# A helical minibinder against UDP-3-O-[3-hydroxymyristoyl] glucosamine N-acyltransferase

The starting design is a 67-residue minibinder that lays two helices against its target, UDP-3-O-[3-hydroxymyristoyl] glucosamine N-acyltransferase from Enterobacterales.

Starting design: SEKLEHLRSYLQALELALEISHTLLQKIREKGGSEKERRRARIFLETLAEVFSREFRQIMREWFDDN

Target: MPSIRLADLAQQLDAELHGDGDIVITGVASMQSAQTGHITFMVNPKYREHLGLCQASAVVMTQDDLPFAKSAALVVKNPYLTYARMAQILDTTPQPAQNIAPSAVIDATAKLGNNVSIGANAVIESGVELGDNVIIGAGCFVGKNSKSVQVRVSGRT

A model of the two together, with the target as the first chain:
């Protein structure tokens, strides 16, 4: 999973943020195993007493759970729906709907906009930000920390 | 290694997915669950199964394929 600011994750999850939105989240774990950088989910109110022992940087919970929070919290109406969305965010497999070739090498830190196309054997290095509707041709190389709002790159070799 | 970290992250997410799934199914069993609630639970469980199966196949390729 690429790193994401808690405020940005809250937006993607349609959650109400309570706490420091600049906290960096790198993964998800159970309340028992979570460490700094993890977000966890508390779906069973019997675990409210365990929030004080939890090492997670943030906890997804309901409004009724919020008084028990000991960390940053994301408040949602349906934590089950929210975890399904989180699991989709965690899924690092390429998304075929955007026409990203399976042989493309995309650094985990790269940020891809909507409707991006990436051709076969293209290389997207670390820190790259591709804007919406960008087309990277087959065999193309996008160098470290490049930012693109509208880049069209032909992979003619 | 990056392969070990990917597997560890996957297993951590799966562990939480199983805990949440267990809690949901237990809640439906105890309260009887309306047809709407049971349908929503089915959609949630099918979504998780689809996502985690796809990721598991990717992890197996990383560990066992010669590439």
């Amino acid at each position: 999973m690429p790193s994401i600011r808690l405020a940005d994750l809250a937006q993607q999850l349609d959650a109400e943020l309570h706490g420091d939105g600049d906290i960096v989240i790198t993964g998800v774990a159970s309340m028992q195993s979570a460490q700094t950088g993890h977000i966890t989910f508390m779906v069973n109110p019997k675990y409210r007493e365990h929030l004080g022992l939890c090492q997670a940087s943030a906890v997804v919970m309901t409004q009724d759970d919020l008084p028990f929070a000991k960390s940053a919290a994301l408040v949602v109406k349906n934590p089950y729906l929210t975890y399904a969305r989180m699991a989709q965010i965690l899924d690092t497999t390429p998304q075929p709907a955007q026409n990203i070739a399976p042989s493309a090498v995309i650094d985990a830190t790269a940020k891809l906009g909507n409707n991006v196309s990436i051709g076969a054997n293209a290389v997207i290095e670390s820190g790259v930000e591709l804007g919406d509707n960008v087309i990277i041709g087959a065999g193309c190389f996008v160098g470290k920390n490049s930012k693109s709002v509208q880049v069209r790159v032909s992979g003619r070799t | 290694s990056e392969k070990l970290e990917h597997l560890r992250s996957y297993l951590q997410a799966l562990e939480l997915a199983l805990e949440i799934s267990h809690t949901l199914l237990q809640k439906i069993r105890e309260k009887g669950g309306s047809e709407k609630e049971r349908r929503r639970a089915r959609i949630f469980l099918e979504t998780l199964a689809e996502v985690f199966s796809r990721e598991f196949r990717q992890i197996m390729r990383e560990w066992f394929d010669d590439n």

On binder helix 1, L16 and I20 cover a largely hydrophobic patch around target F41 and Y83. On helix 2, F44, L48 and V51 follow the target helix from Y80 to A87, while binder R54 pairs with D91 in a target loop.

All structures and outcomes here are computational estimates, not measurements. Each candidate makes replacements in the baseline, the best binder so far, and these carry forward only if the candidate improves on it.

## Candidate 1: E19K

Binder E19 only grazes target S30 and Q32. Against the baseline, predicted binding with E19K is far weaker. No reliable binding position emerges, and the faint original contacts do not explain why.

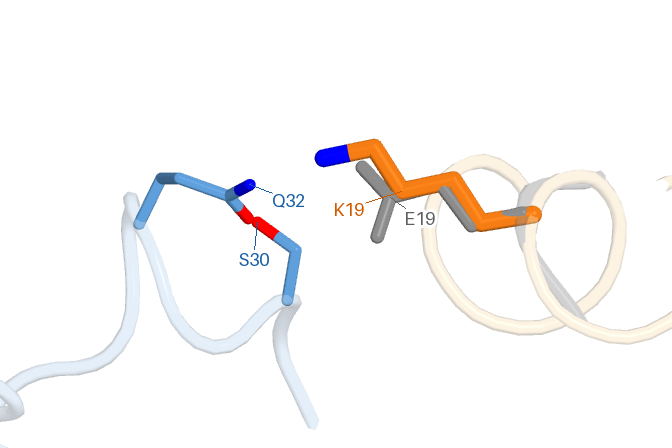
E19K beside target S30 and Q32, with the old side chain gray, the new one orange and target residues blue. In every panel, a dashed line is a polar contact in that particular model; the text goes by what most predictions agree on, which may be fewer bonds.

## Candidate 2: L16H

Binder L16 nestles among target A29, S30, F41 and Y83. Modelled binding is greatly diminished by L16H. The complex becomes uncertain, probably because a polar ring suits this patch less well than leucine.

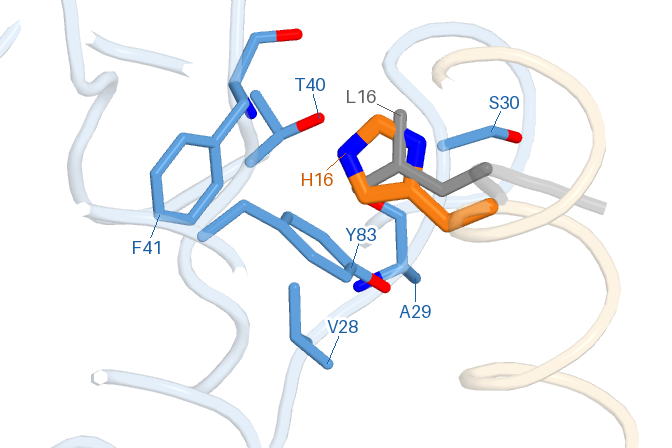
L16H among target A29, S30, F41 and Y83.

## Candidate 3: L16E + L48Y + E55Q

Binder L16 and L48 both meet target Y83, and binder E55 lies near the similarly charged target D91. Computed scoring places this candidate far below the baseline, with no dependable placement. Burying a charge at position 16 may outweigh any relief of repulsion, but the effects cannot be separated.

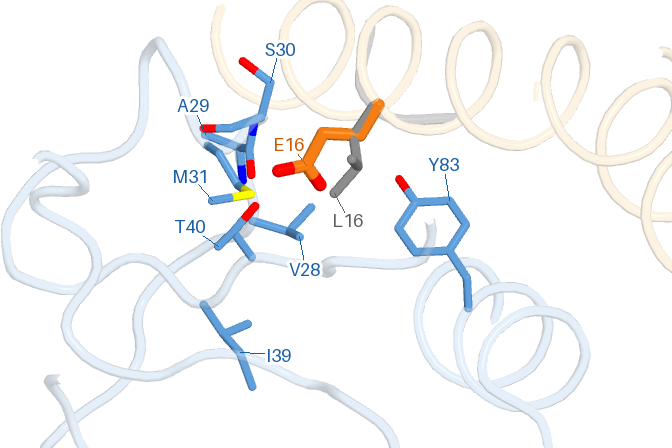
L16E near target A29, S30 and Y83.

## Candidate 4: H6K + T23D + L24V

Binder H6 brushes target T92, T23 rests on target V43 and N44, and L24 on target Y80. Compared with the baseline, this combination is predicted to bind more weakly.

K6 has no lasting contact and V24 still meets target Y80. Binder D23 hydrogen-bonds to target N44 and Y80, and binder K27 also bonds to that tyrosine. These bonds may not repay the cost of stripping water from aspartate and shortening leucine.

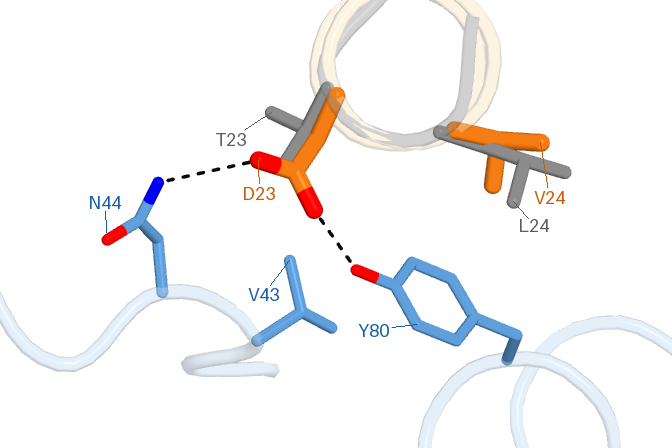
T23D + L24V with target V43, N44 and Y80.

## Candidate 5: H6S + F44V + R54H

Binder H6 is peripheral, F44 lies against target Y80 and A84, and R54 forms a salt bridge with target D91. Together the replacements sharply diminish expected binding. No clear complex forms in the model, plausibly because both aromatic packing and a charge pair are removed.

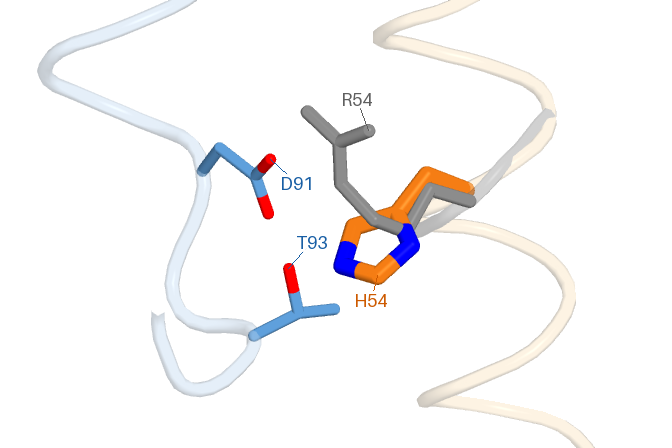
R54H beside target D91 and T93.

## Candidate 6: E19T

Threonine replaces binder E19, which skims target S30 and Q32. The prediction puts E19T far below the baseline, without a settled position. As lysine fares similarly, the negative charge may matter in a way the contacts do not reveal.

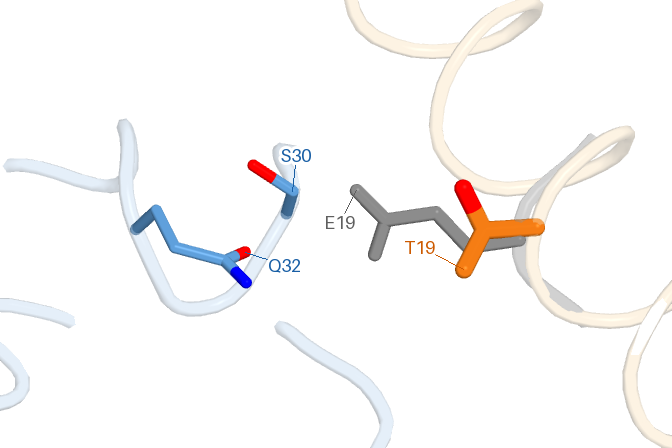
E19T beside target S30 and Q32.

## Candidate 7: L16Y + E19L

Binder L16 packs against target F41 and Y83, while E19 sits loosely by target Q32. Computed binding for L16Y + E19L is much weaker than for the baseline. The arrangement is unresolved; tyrosine may crowd the patch, although losing E19 could be enough.

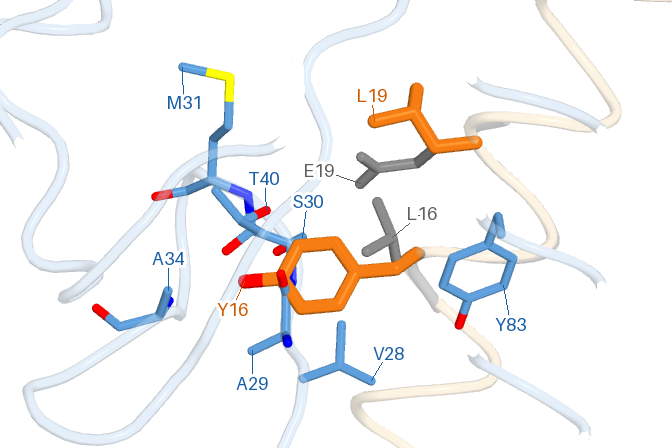
L16Y + E19L near target A29, S30 and Y83.

## Candidate 8: I20N + R54Q

Binder I20 touches target F41, V43, Y80 and Y83, and R54 pairs with target D91. Predicted binding is severely diminished by I20N + R54Q. The model finds no convincing fit, which could reflect a polar amide among aromatic rings, the missing salt bridge, or both.

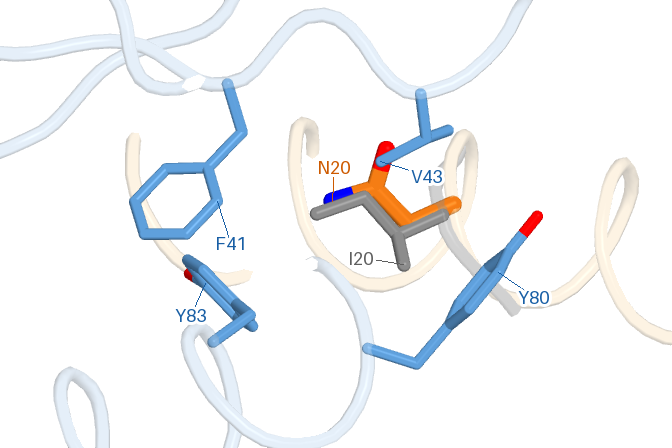
I20N among target F41, V43, Y80 and Y83.

## Candidate 9: E15N + L24G

Binder E15 hydrogen-bonds to target S30, and L24 leans on target Y80. The calculation ranks this pair far below the baseline and leaves its position in doubt. Glycine removes a packing side chain and tends to loosen helices, so it may contribute.

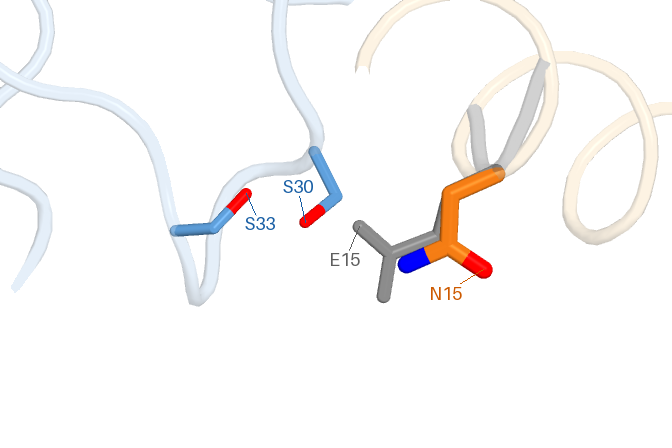
E15N beside target S30 and S33.

## Candidate 10: E15Q + L24F

The same binder positions, facing target S30 and Y80, now receive glutamine and phenylalanine. Relative to the baseline, expected binding is far weaker. There is no trustworthy complex to inspect; either the lost charge or the bulkier ring could be responsible.

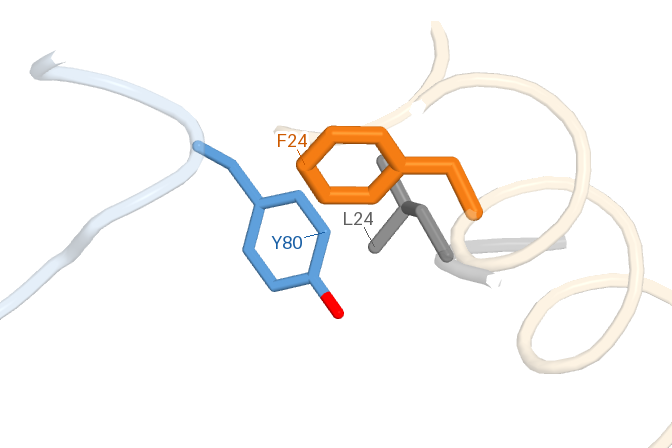
L24F beside target Y80.

## Candidate 11: Q12L

Binder Q12 rests against A29 in a target loop. Modelled binding is greatly reduced by Q12L, and the placement becomes unreliable. This edge may prefer a polar side chain, though the original contact does not account for so large a loss.

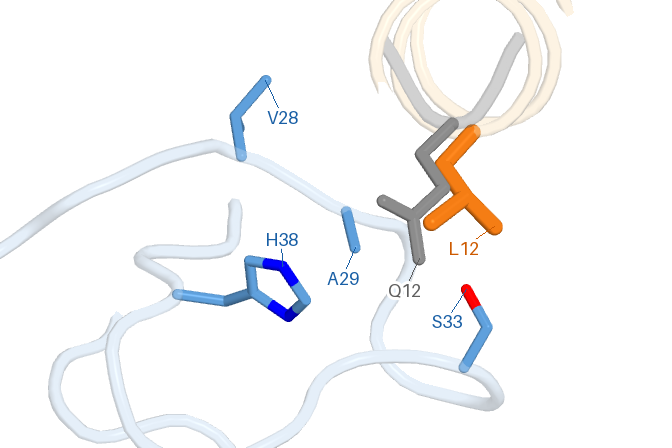
Q12L near target V28, A29, S33 and H38.

## Candidate 12: L24V

Binder L24, which contacts target Y80, is now shortened on its own. Computed scoring places L24V far below the baseline, with no well-defined fit. Candidate 4 includes it yet keeps the contact and loses less, so the effect apparently depends on the surrounding sequence.

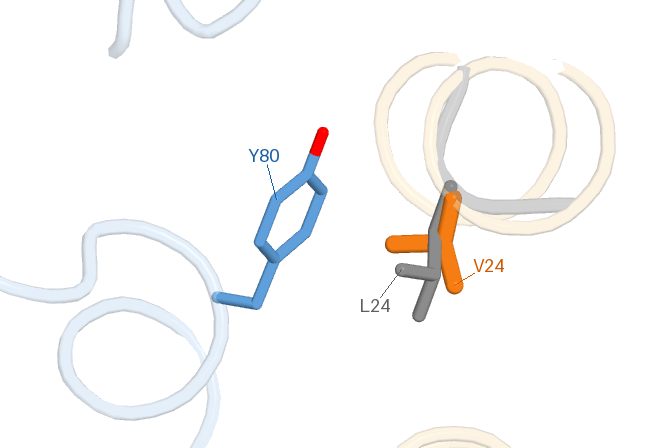
L24V beside target Y80.

## Candidate 13: L48K

Binder L48, on helix 2, presses against target Y83. L48K is predicted to bind far more weakly than the baseline. The binder has no assured position, probably because a charged group is costly to bury against the target helix.

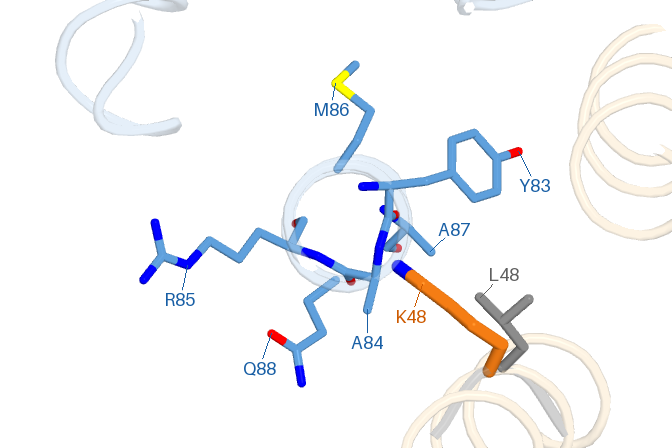
L48K near target Y83, A84 and A87.

## Candidate 14: A13R

Binder A13 makes a backbone hydrogen bond to target Y83. Expected binding is essentially unaffected by A13R, so the starting design remains the baseline. R13 keeps the bond and reaches target V28, while binder T47 meets target Q88, apparently for little net benefit.

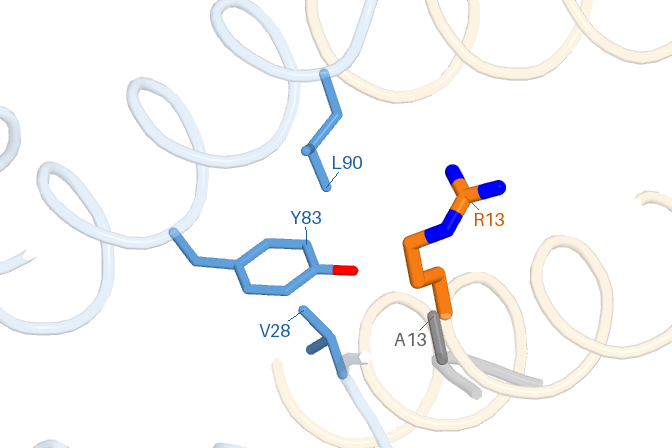
A13R with target V28, Y83 and L90.

## Candidate 15: A13R + I20M

Binder A13 bonds through its backbone to target Y83, and I20 sits among target F41, V43, Y80 and Y83. The prediction places this pair far above the baseline, and both replacements carry forward.

R13 again reaches target V28, and M20 keeps isoleucine's partners. Binder R40 and I43 gain contact with target L81, binder F44 trades target A84 for Y83, and binder E55 no longer sits close to the charge of target D91. Since A13R alone is neutral, I20M probably drives the gain, at least alongside R13. Flexible, unbranched methionine may let both helices settle better.

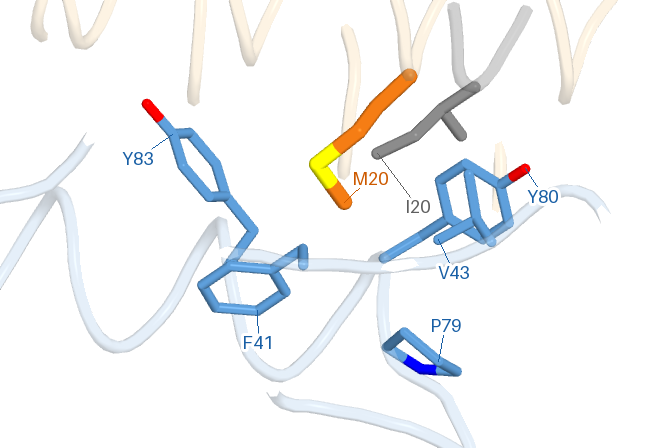
I20M among target F41, V43, Y80 and Y83.

## Candidate 16: E15T + L24V + L48V

In the new baseline, binder E15 touches target S30, L24 meets target Y80 through packing and a backbone hydrogen bond, and L48 contacts target Y83. With these replacements, computed binding is stronger, and this candidate becomes the baseline.

Both valines keep their packing partners, although the backbone bond disappears. T15 has no persistent contact, and binder T23 loses target N44. These losses do not explain the gain; smaller side chains may suit the interface around M20, but no single replacement can be credited.

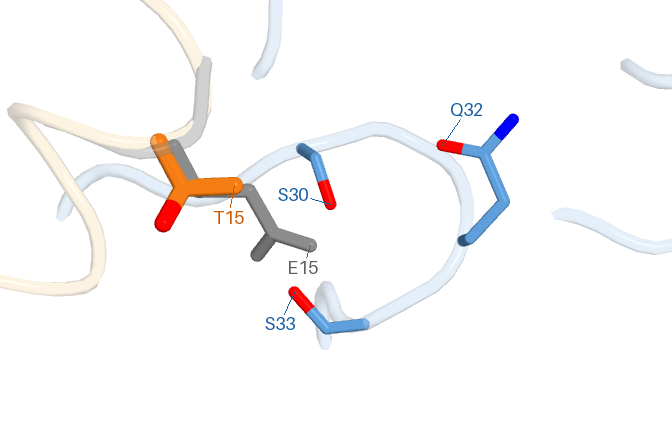
E15T near target S30, Q32 and S33.

## Candidate 17: R40E

Binder R40, on helix 2, lies against target L81. Predicted binding is enhanced by R40E, which joins the baseline. E40 retains that contact and adds a hydrogen bond to target N78. Its carboxylate is a good acceptor for an asparagine amide, a likely source of the gain.

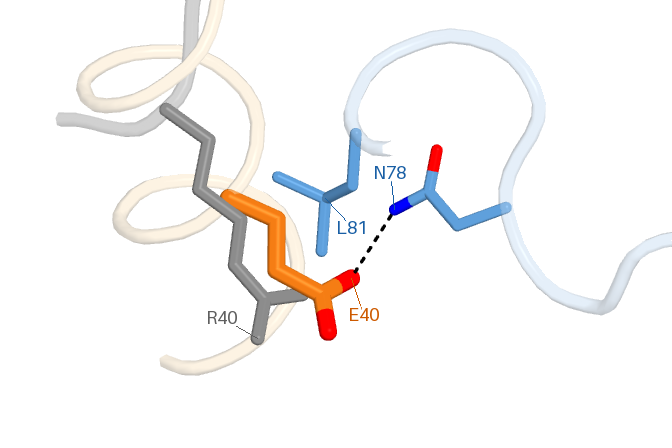
R40E with target N78 and L81.

## Candidate 18: R13L + E55D

Binder R13 touches target V28 and bonds through its backbone to target Y83, while E55 just reaches target T93. Computed scoring places this pair far below the baseline, which is retained.

L13 preserves those interactions and adds packing against target Y83, but binder D55 brings its negative charge near target D91, and binder F52 loses contact with target Y83. Repulsion is a plausible cause, though removing arginine may also count.

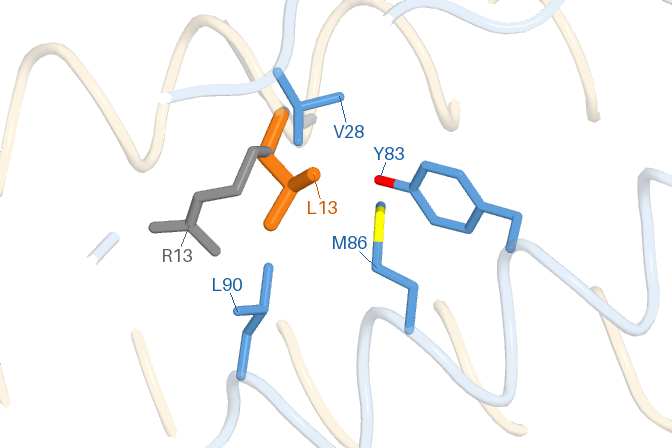
R13L with target V28, Y83, M86 and L90.

## The best design and what the target favors

Candidate 17 ranks highest, with predicted binding far stronger than at the start and a confidently modelled interface. It carries A13R + E15T + I20M + L24V + R40E + L48V.

Final design: SEKLEHLRSYLQRLTLALEMSHTVLQKIREKGGSEKERREARIFLETVAEVFSREFRQIMREWFDDN

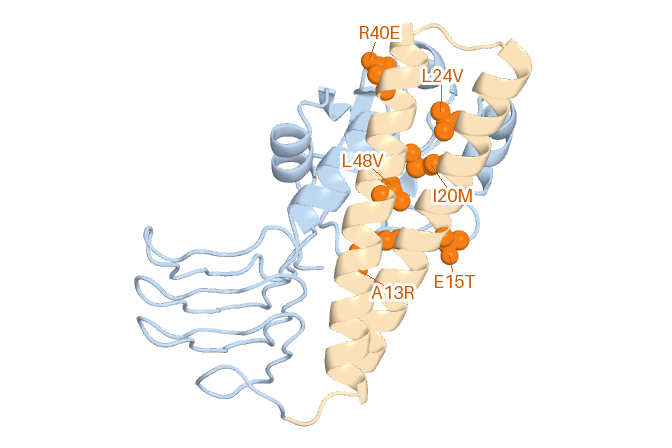
The final complex, with the target pale blue, the binder pale orange and side chains that differ from the start as orange spheres.

The predictions favor a hydrophobic core against target F41, Y80 and Y83. The binder supplies leucine at 16 and flexible methionine at 20, supported by aromatic F44 and F52 and aliphatic residues at 24 and 48. Valine at those last positions is favored only as part of a combination containing M20 and T15.

Around this core, the predictions favor polar partners: binder E40 for target N78 and binder R54 for target D91, though the latter is never varied alone. They also favor keeping binder Q12 and E19 despite their modest contacts. They argue against histidine at 16 and lysine at 48 and, less certainly, against other polar residues in the core or an acidic side chain close to target D91.